The target is the NusA-like transcription termination signal-binding factor from an unclassified archaeon.

Target sequence: MTNVRIKLDTQTIQNLALFEKVTKASVKDCIEKDDEIIFIIDKKDFGKAIGRNGSNVKKMEQKLRKKVTLLKFDSNPEKFAENLLKPVPVKKASIENNDENQKILNIVIKSSQRAFPSKKVKKTKTLLKKYFPEIQEVIIRV

Starting nanobody, numbered sequentially like the target: QVQLVESGGGLVQAGGSLRLSCAASGSIDGPEQTGWYRQAPGKQRELVAAINFQSDSAYADSVKGRFTLSRDNAKNTVYLQMNSLKPEDTAVYYCNVESIDSYWGQGTQVTVSS

All structures and outcomes here come from computed predictions, and no affinity has been measured.

Round 1 introduces D29P+N52T, and predicted affinity increases. In the binder's CDR2, Asn52 only grazes target Lys86 and Pro87, whereas Thr52 rests against Pro87, plausibly because its methyl group suits the nonpolar ring. In CDR1, Pro29 has little target contact but may stiffen the loop, and nearby Ser27 gains a backbone hydrogen bond to target Arg52. Either substitution could be responsible, and both enter the parent sequence, the best design so far.

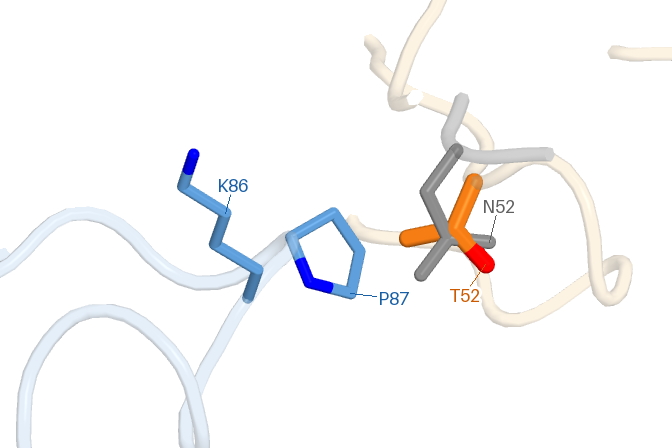
N52T beside target Lys86 and Pro87, with the old side chain in gray, the new one in orange and target residues in blue. These views use one predicted model apiece and draw its polar contacts as dashes; only those that persist from model to model count as bonds in the text.

In round 2, G30S+S57P is strongly disfavored by the calculation. Binder Gly30 makes a backbone-to-backbone hydrogen bond with target Gly51, while Ser30 bonds to target Gly47 instead. Binder Ser27 and Ile28 also lose hydrogen bonds to target Arg52 and Asn53, suggesting that a side chain at position 30 displaces CDR1. In CDR2, Pro57 gives up serine's faint contact with target Pro87 and may strain the backbone. The parent sequence is retained.

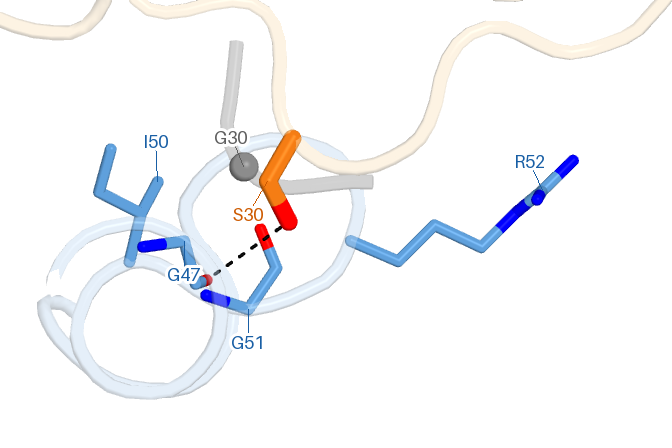
G30S with target Gly47, Ile50, Gly51 and Arg52.

Round 3 tests S57I+S102D, which is superior by the score. Binder Ile57 brushes target Pro87 just as serine does, and CDR3 position 102 has no consistent target contact with either residue. Binder Ser27 gains a further hydrogen bond to target Arg52, but the local contacts do not explain the improvement. Both substitutions are carried forward.

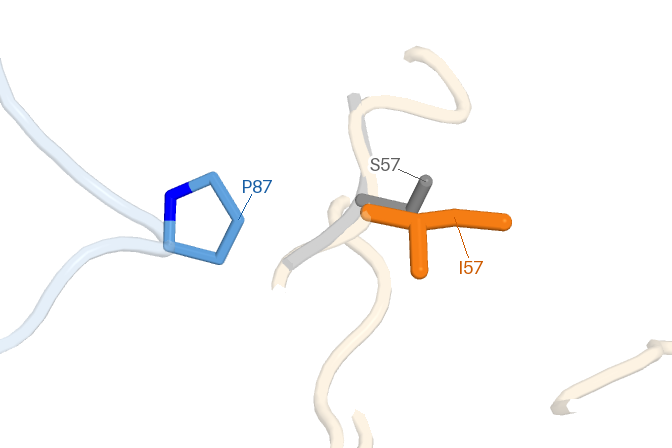
S57I near target Pro87.

With P31T+D56L in round 4, predicted affinity decreases. Binder Leu56 keeps aspartate's contact with target Pro87 but cannot form its salt bridge to target Lys120. Replacing binder Pro31 removes a contact with target Asn53, and Thr31 only skims target Ile50. Framework Asn73 now meets target Asn53, while binder Ser27 and Ile28 lose backbone hydrogen bonds. The lost charge, the rearranged CDR1 or both may be the cost, and neither substitution is kept.

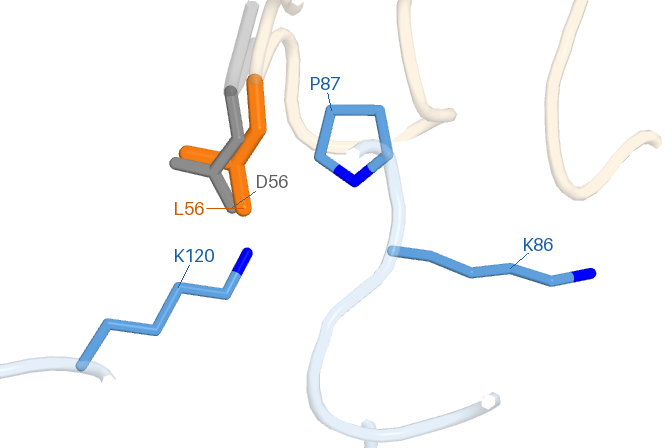
D56L with target Lys86, Pro87 and Lys120.

The round 5 variant, S27Y+Q54L, is predicted to bind worse. Binder Tyr27 lies against target Arg52 without serine's hydrogen bonds, and neighboring Ile28 and Pro29 lose contacts too. Binder Leu54 still touches target Thr69, but lacks the amide with which glutamine bonds to the backbone of target Leu70. Both positions trade polar interactions for simple surface contact, apparently a poor exchange, so the parent sequence stands.

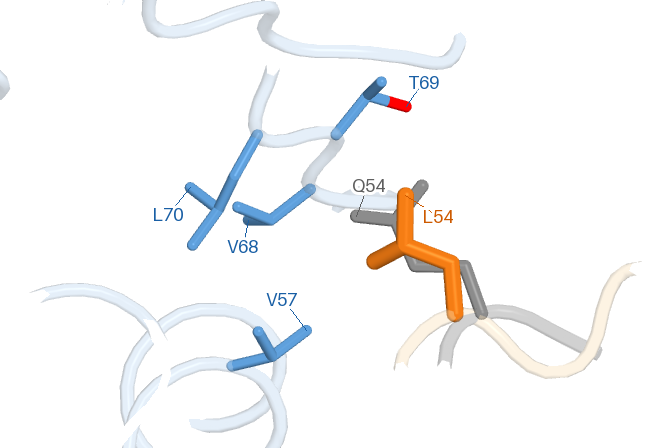
Q54L with target Val57, Val68, Thr69 and Leu70.

Round 6 brings P31A+I100K, and the pair is predicted to be beneficial. Binder Ala31 gives up proline's contact with target Asn53 and lightly touches target Ile50. As in round 4, binder Asn73 meets target Asn53 while binder Ile28 loses its hydrogen bonds there, so that rearrangement alone does not decide the outcome. CDR3 position 100 makes no lasting target contact as isoleucine or lysine. The contacts leave the gain unexplained, and both substitutions join the parent sequence.

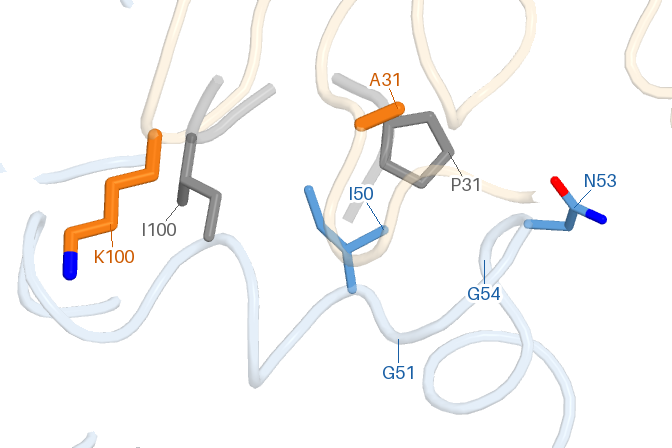
P31A+I100K, shown with target Ile50, Gly51, Asn53 and Gly54.

In round 7, A31S+D56M is far inferior by the score and is discarded. The variant cannot be placed reliably on the target, so its contacts are unknown. In the parent sequence, Ala31 sits near target Ile50 and Asp56 leans on target Pro87. Serine adds polarity beside a nonpolar residue, while methionine removes a negative charge close to target Lys120, and either might matter.

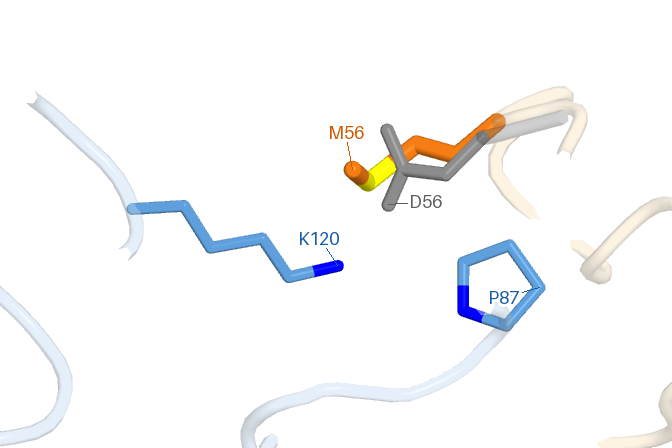
D56M laid onto the earlier design's pose, with target Pro87 and Lys120.

Predicted affinity decreases sharply in round 8 with Q33F+A50I. Binder Gln33 in CDR1 rests on target Pro87, and binder Ala50 in CDR2 just reaches the same ring. No dependable binding geometry emerges for the variant. Enlarging both side chains may overfill the space around this proline, even though hydrophobic groups would suit it chemically. The parent sequence is unchanged.

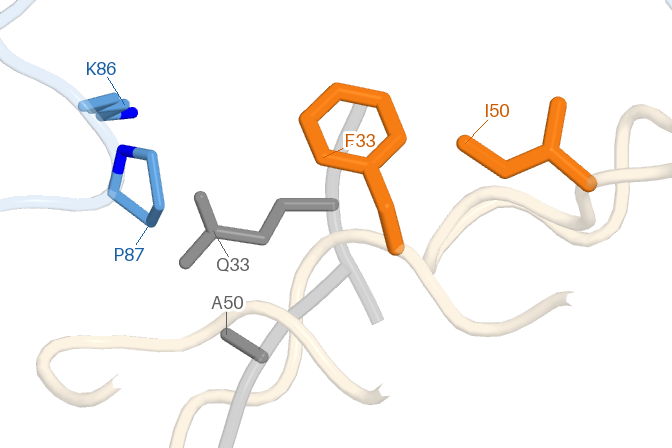
Q33F+A50I beside target Lys86 and Pro87.

Round 9 combines T52D+F53Y, which is predicted to be strongly deleterious. Binder Phe53 covers a hydrophobic patch made of target Phe46, Ile50, Val57 and Leu70. Tyr53 loses target Phe46 and hydrogen bonds to the backbone of target Leu70, while binder Gln54 shifts from that backbone to target Val68 and Thr69. Binder Asp52 only grazes target Lys86 and Pro87, giving up threonine's closer fit without forming a salt bridge. Both changes appear to sacrifice nonpolar contact, and both are dropped.

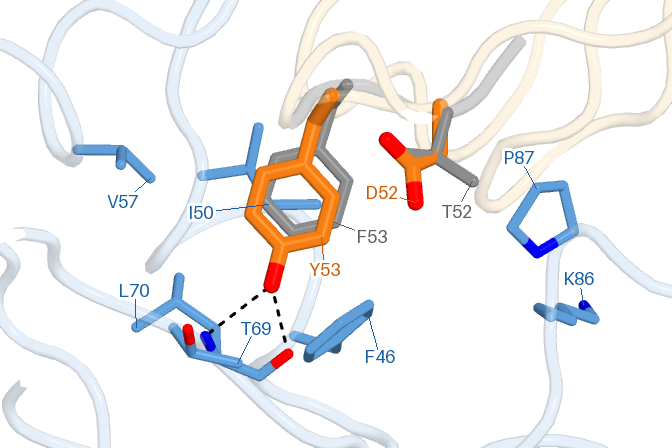
T52D+F53Y with target Phe46, Ile50, Val57, Leu70, Lys86 and Pro87.

Round 10 pairs E32Q+F53Y, and the calculation disfavors it. Tyr53 again loses target Phe46 and redirects binder Gln54. Binder Glu32 touches target Phe46 and Ile50 and forms a salt bridge with target Lys72. Neutral Gln32 keeps the Phe46 contact but turns toward target Lys86 and the backbone of target Asn83. Binder Ser27 and Pro29 also release target Arg52. The new hydrogen bonds seem not to repay these losses, and the parent sequence stays.

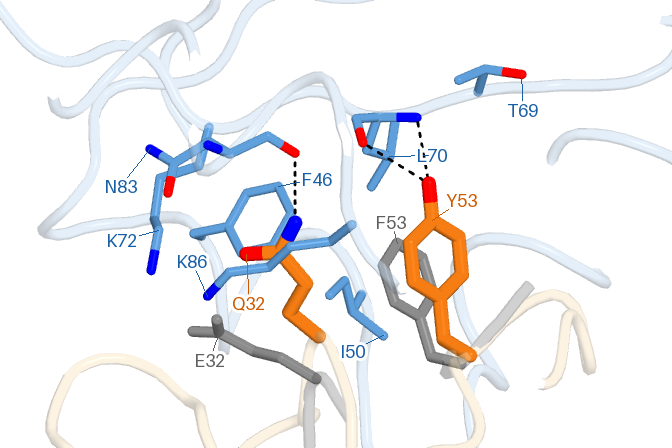
E32Q+F53Y with target Phe46, Ile50, Leu70, Lys72, Asn83 and Lys86.

The round 11 design, I57P+A58P, is predicted to bind much worse and is set aside. Binder Ala58 touches target Pro87 and Val88, whereas Pro58 retains only Pro87, and binder Pro57 has no persistent contact. Binder Leu47 and Ala50 move against target Pro87, but binder Phe53 loses target Phe46 and CDR1 loosens from target Arg52. Consecutive prolines restrict the backbone and remove its amide hydrogens, which may distort CDR2 and shift the whole binder.

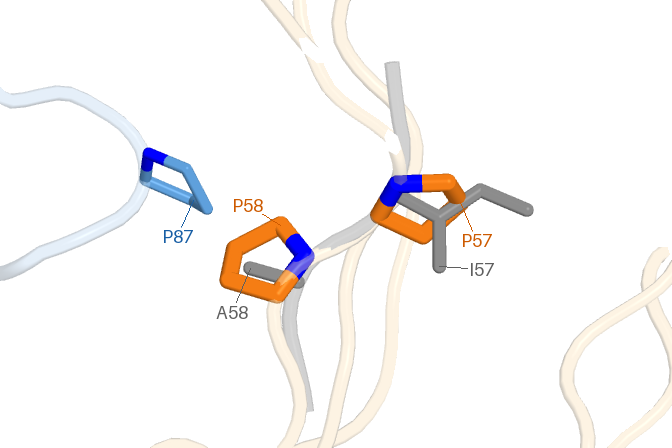
I57P+A58P near target Pro87, with the old binder laid onto the new pose.

In round 12, I28Y+F53D is inferior by the score. Binder position 28 has only marginal contact with target Arg52 as either residue. Binder Asp53 keeps only target Ile50 from the patch that phenylalanine covers, and CDR1 shifts from target Arg52 toward Gly47. A short, charged side chain is a poor match for that hydrophobic surface, making F53D the likelier cause, although it is not tested alone. Neither substitution is adopted.

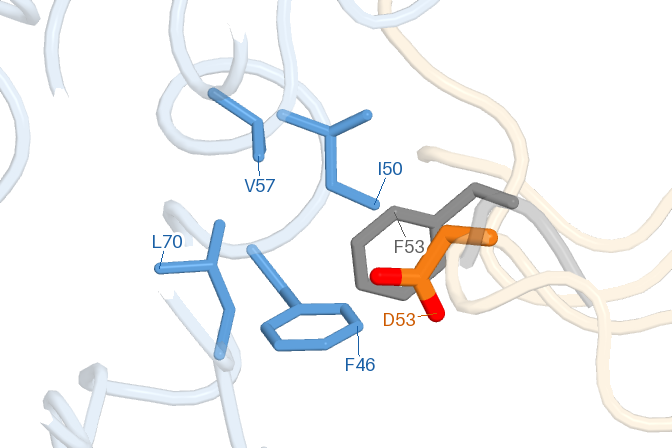
F53D with target Phe46, Ile50, Val57 and Leu70.

Round 13 tries P29Q+D56R, and predicted affinity decreases steeply. The parent sequence sets Pro29 against target Arg52 and Asp56 against target Pro87, but the variant's placement is too uncertain to describe. Glutamine may make CDR1 more flexible, and arginine reverses the charge near a lysine-rich target surface, where repulsion is plausible. The pair is rejected.

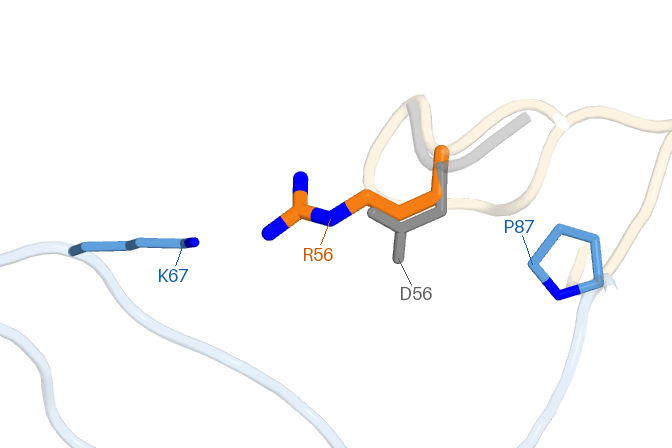
D56R laid onto the earlier design's pose, with target Lys67 and Pro87.

In round 14, P29D+D56E is predicted to be neutral. Binder Asp29 keeps proline's contact with target Arg52 and adds a salt bridge to it. Binder Glu56 stays on target Pro87 and forms a salt bridge with target Lys120. Meanwhile, binder Ser27 loses its backbone hydrogen bond to target Arg52, and framework Asp61 loses some contact with target Ser112. Gains and losses may cancel, so the acidic pair appears tolerated but does not replace the parent sequence.

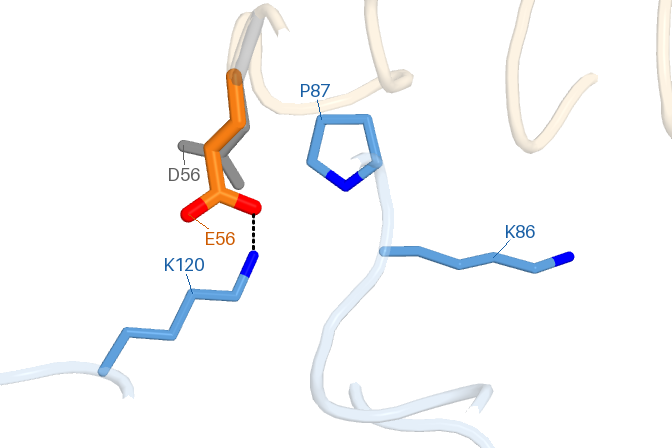
D56E with target Lys86, Pro87 and Lys120.

Round 15 makes S27E+E32M, which is disfavored by the calculation. Binder Glu27 replaces serine's hydrogen bonds to target Arg52 with a salt bridge, and also bonds to target Asn53. Binder Met32 touches target Phe46, Lys72 and Lys86, but loses the Ile50 contact and the salt bridge to Lys72. Together with round 10, this suggests that the charge at position 32 is valuable, though a second substitution clouds each comparison. The parent sequence is kept.

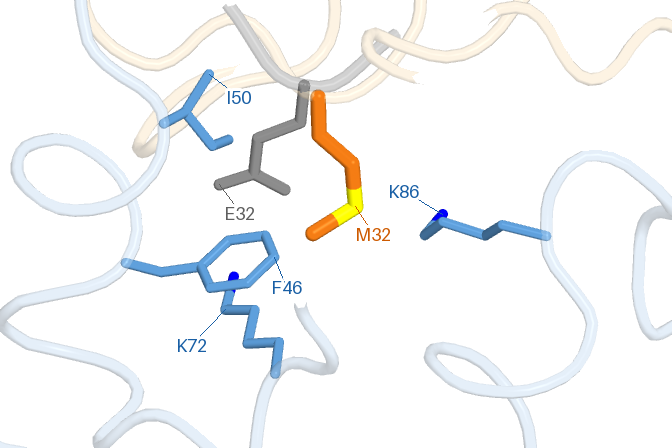
E32M with target Phe46, Ile50, Lys72 and Lys86.

Round 16 applies A50L+E98L, predicted to be highly deleterious and not carried forward. Binder Glu98 in CDR3 forms a salt bridge with target Lys86, which leucine cannot do. Binder Leu50 adds bulk near target Pro87, as isoleucine does in round 8, and again no trustworthy complex is obtained. Crowding, the missing charge or both could be responsible.

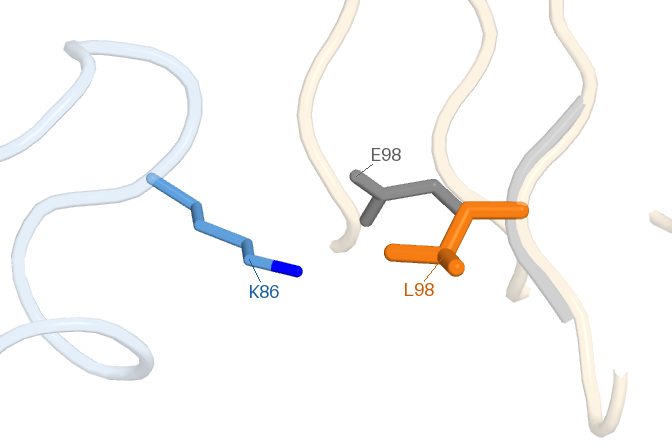
E98L laid onto the earlier design's pose, with target Lys86.

The best design overall comes from round 6 and carries D29P+P31A+N52T+S57I+I100K+S102D. It is far superior to the starting nanobody by the score, and its interface is predicted with confidence.

Final sequence: QVQLVESGGGLVQAGGSLRLSCAASGSIPGAEQTGWYRQAPGKQRELVAAITFQSDIAYADSVKGRFTLSRDNAKNTVYLQMNSLKPEDTAVYYCNVESKDDYWGQGTQVTVSS

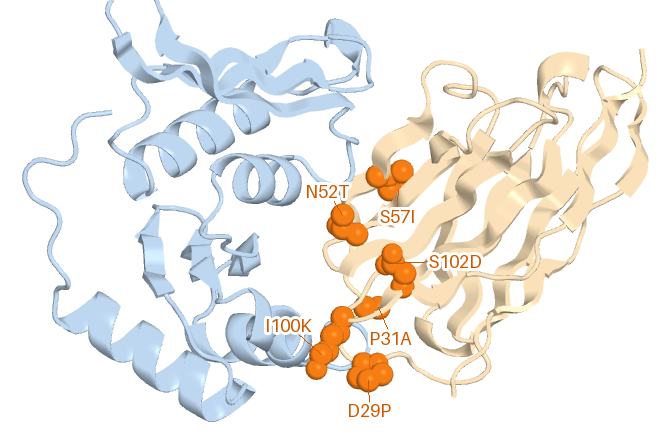
The whole final complex, with the target in pale blue, the binder in pale orange and side chains that differ from the start as orange spheres.

Because substitutions come in pairs, the preferences at single positions remain inferences. The predictions favor phenylalanine at binder position 53, covering target Phe46, Ile50, Val57 and Leu70, with Gln54 hydrogen bonding to the adjacent target backbone. Around target Pro87, they favor the small or moderate side chains of binder Gln33, Ala50, Thr52 and Ala58, with framework Leu47 and Asp61 extending the interface to target Pro89 and Ser112.

The target's basic residues call for acidic partners in these models: binder Glu32 for target Lys72, binder Glu98 for target Lys86, and aspartate or glutamate at binder position 56 near target Lys120. In CDR1, the favored arrangement has Ser27 hydrogen bonding to target Arg52, Pro29 beside it and glycine at position 30.

The calculations argue against removing those negative charges, making position 53 more polar, adding bulk at positions 33 and 50, or placing proline at 57 and 58. Extra hydrogen bonds or salt bridges bring no predicted gain in the variants that also lose established contacts.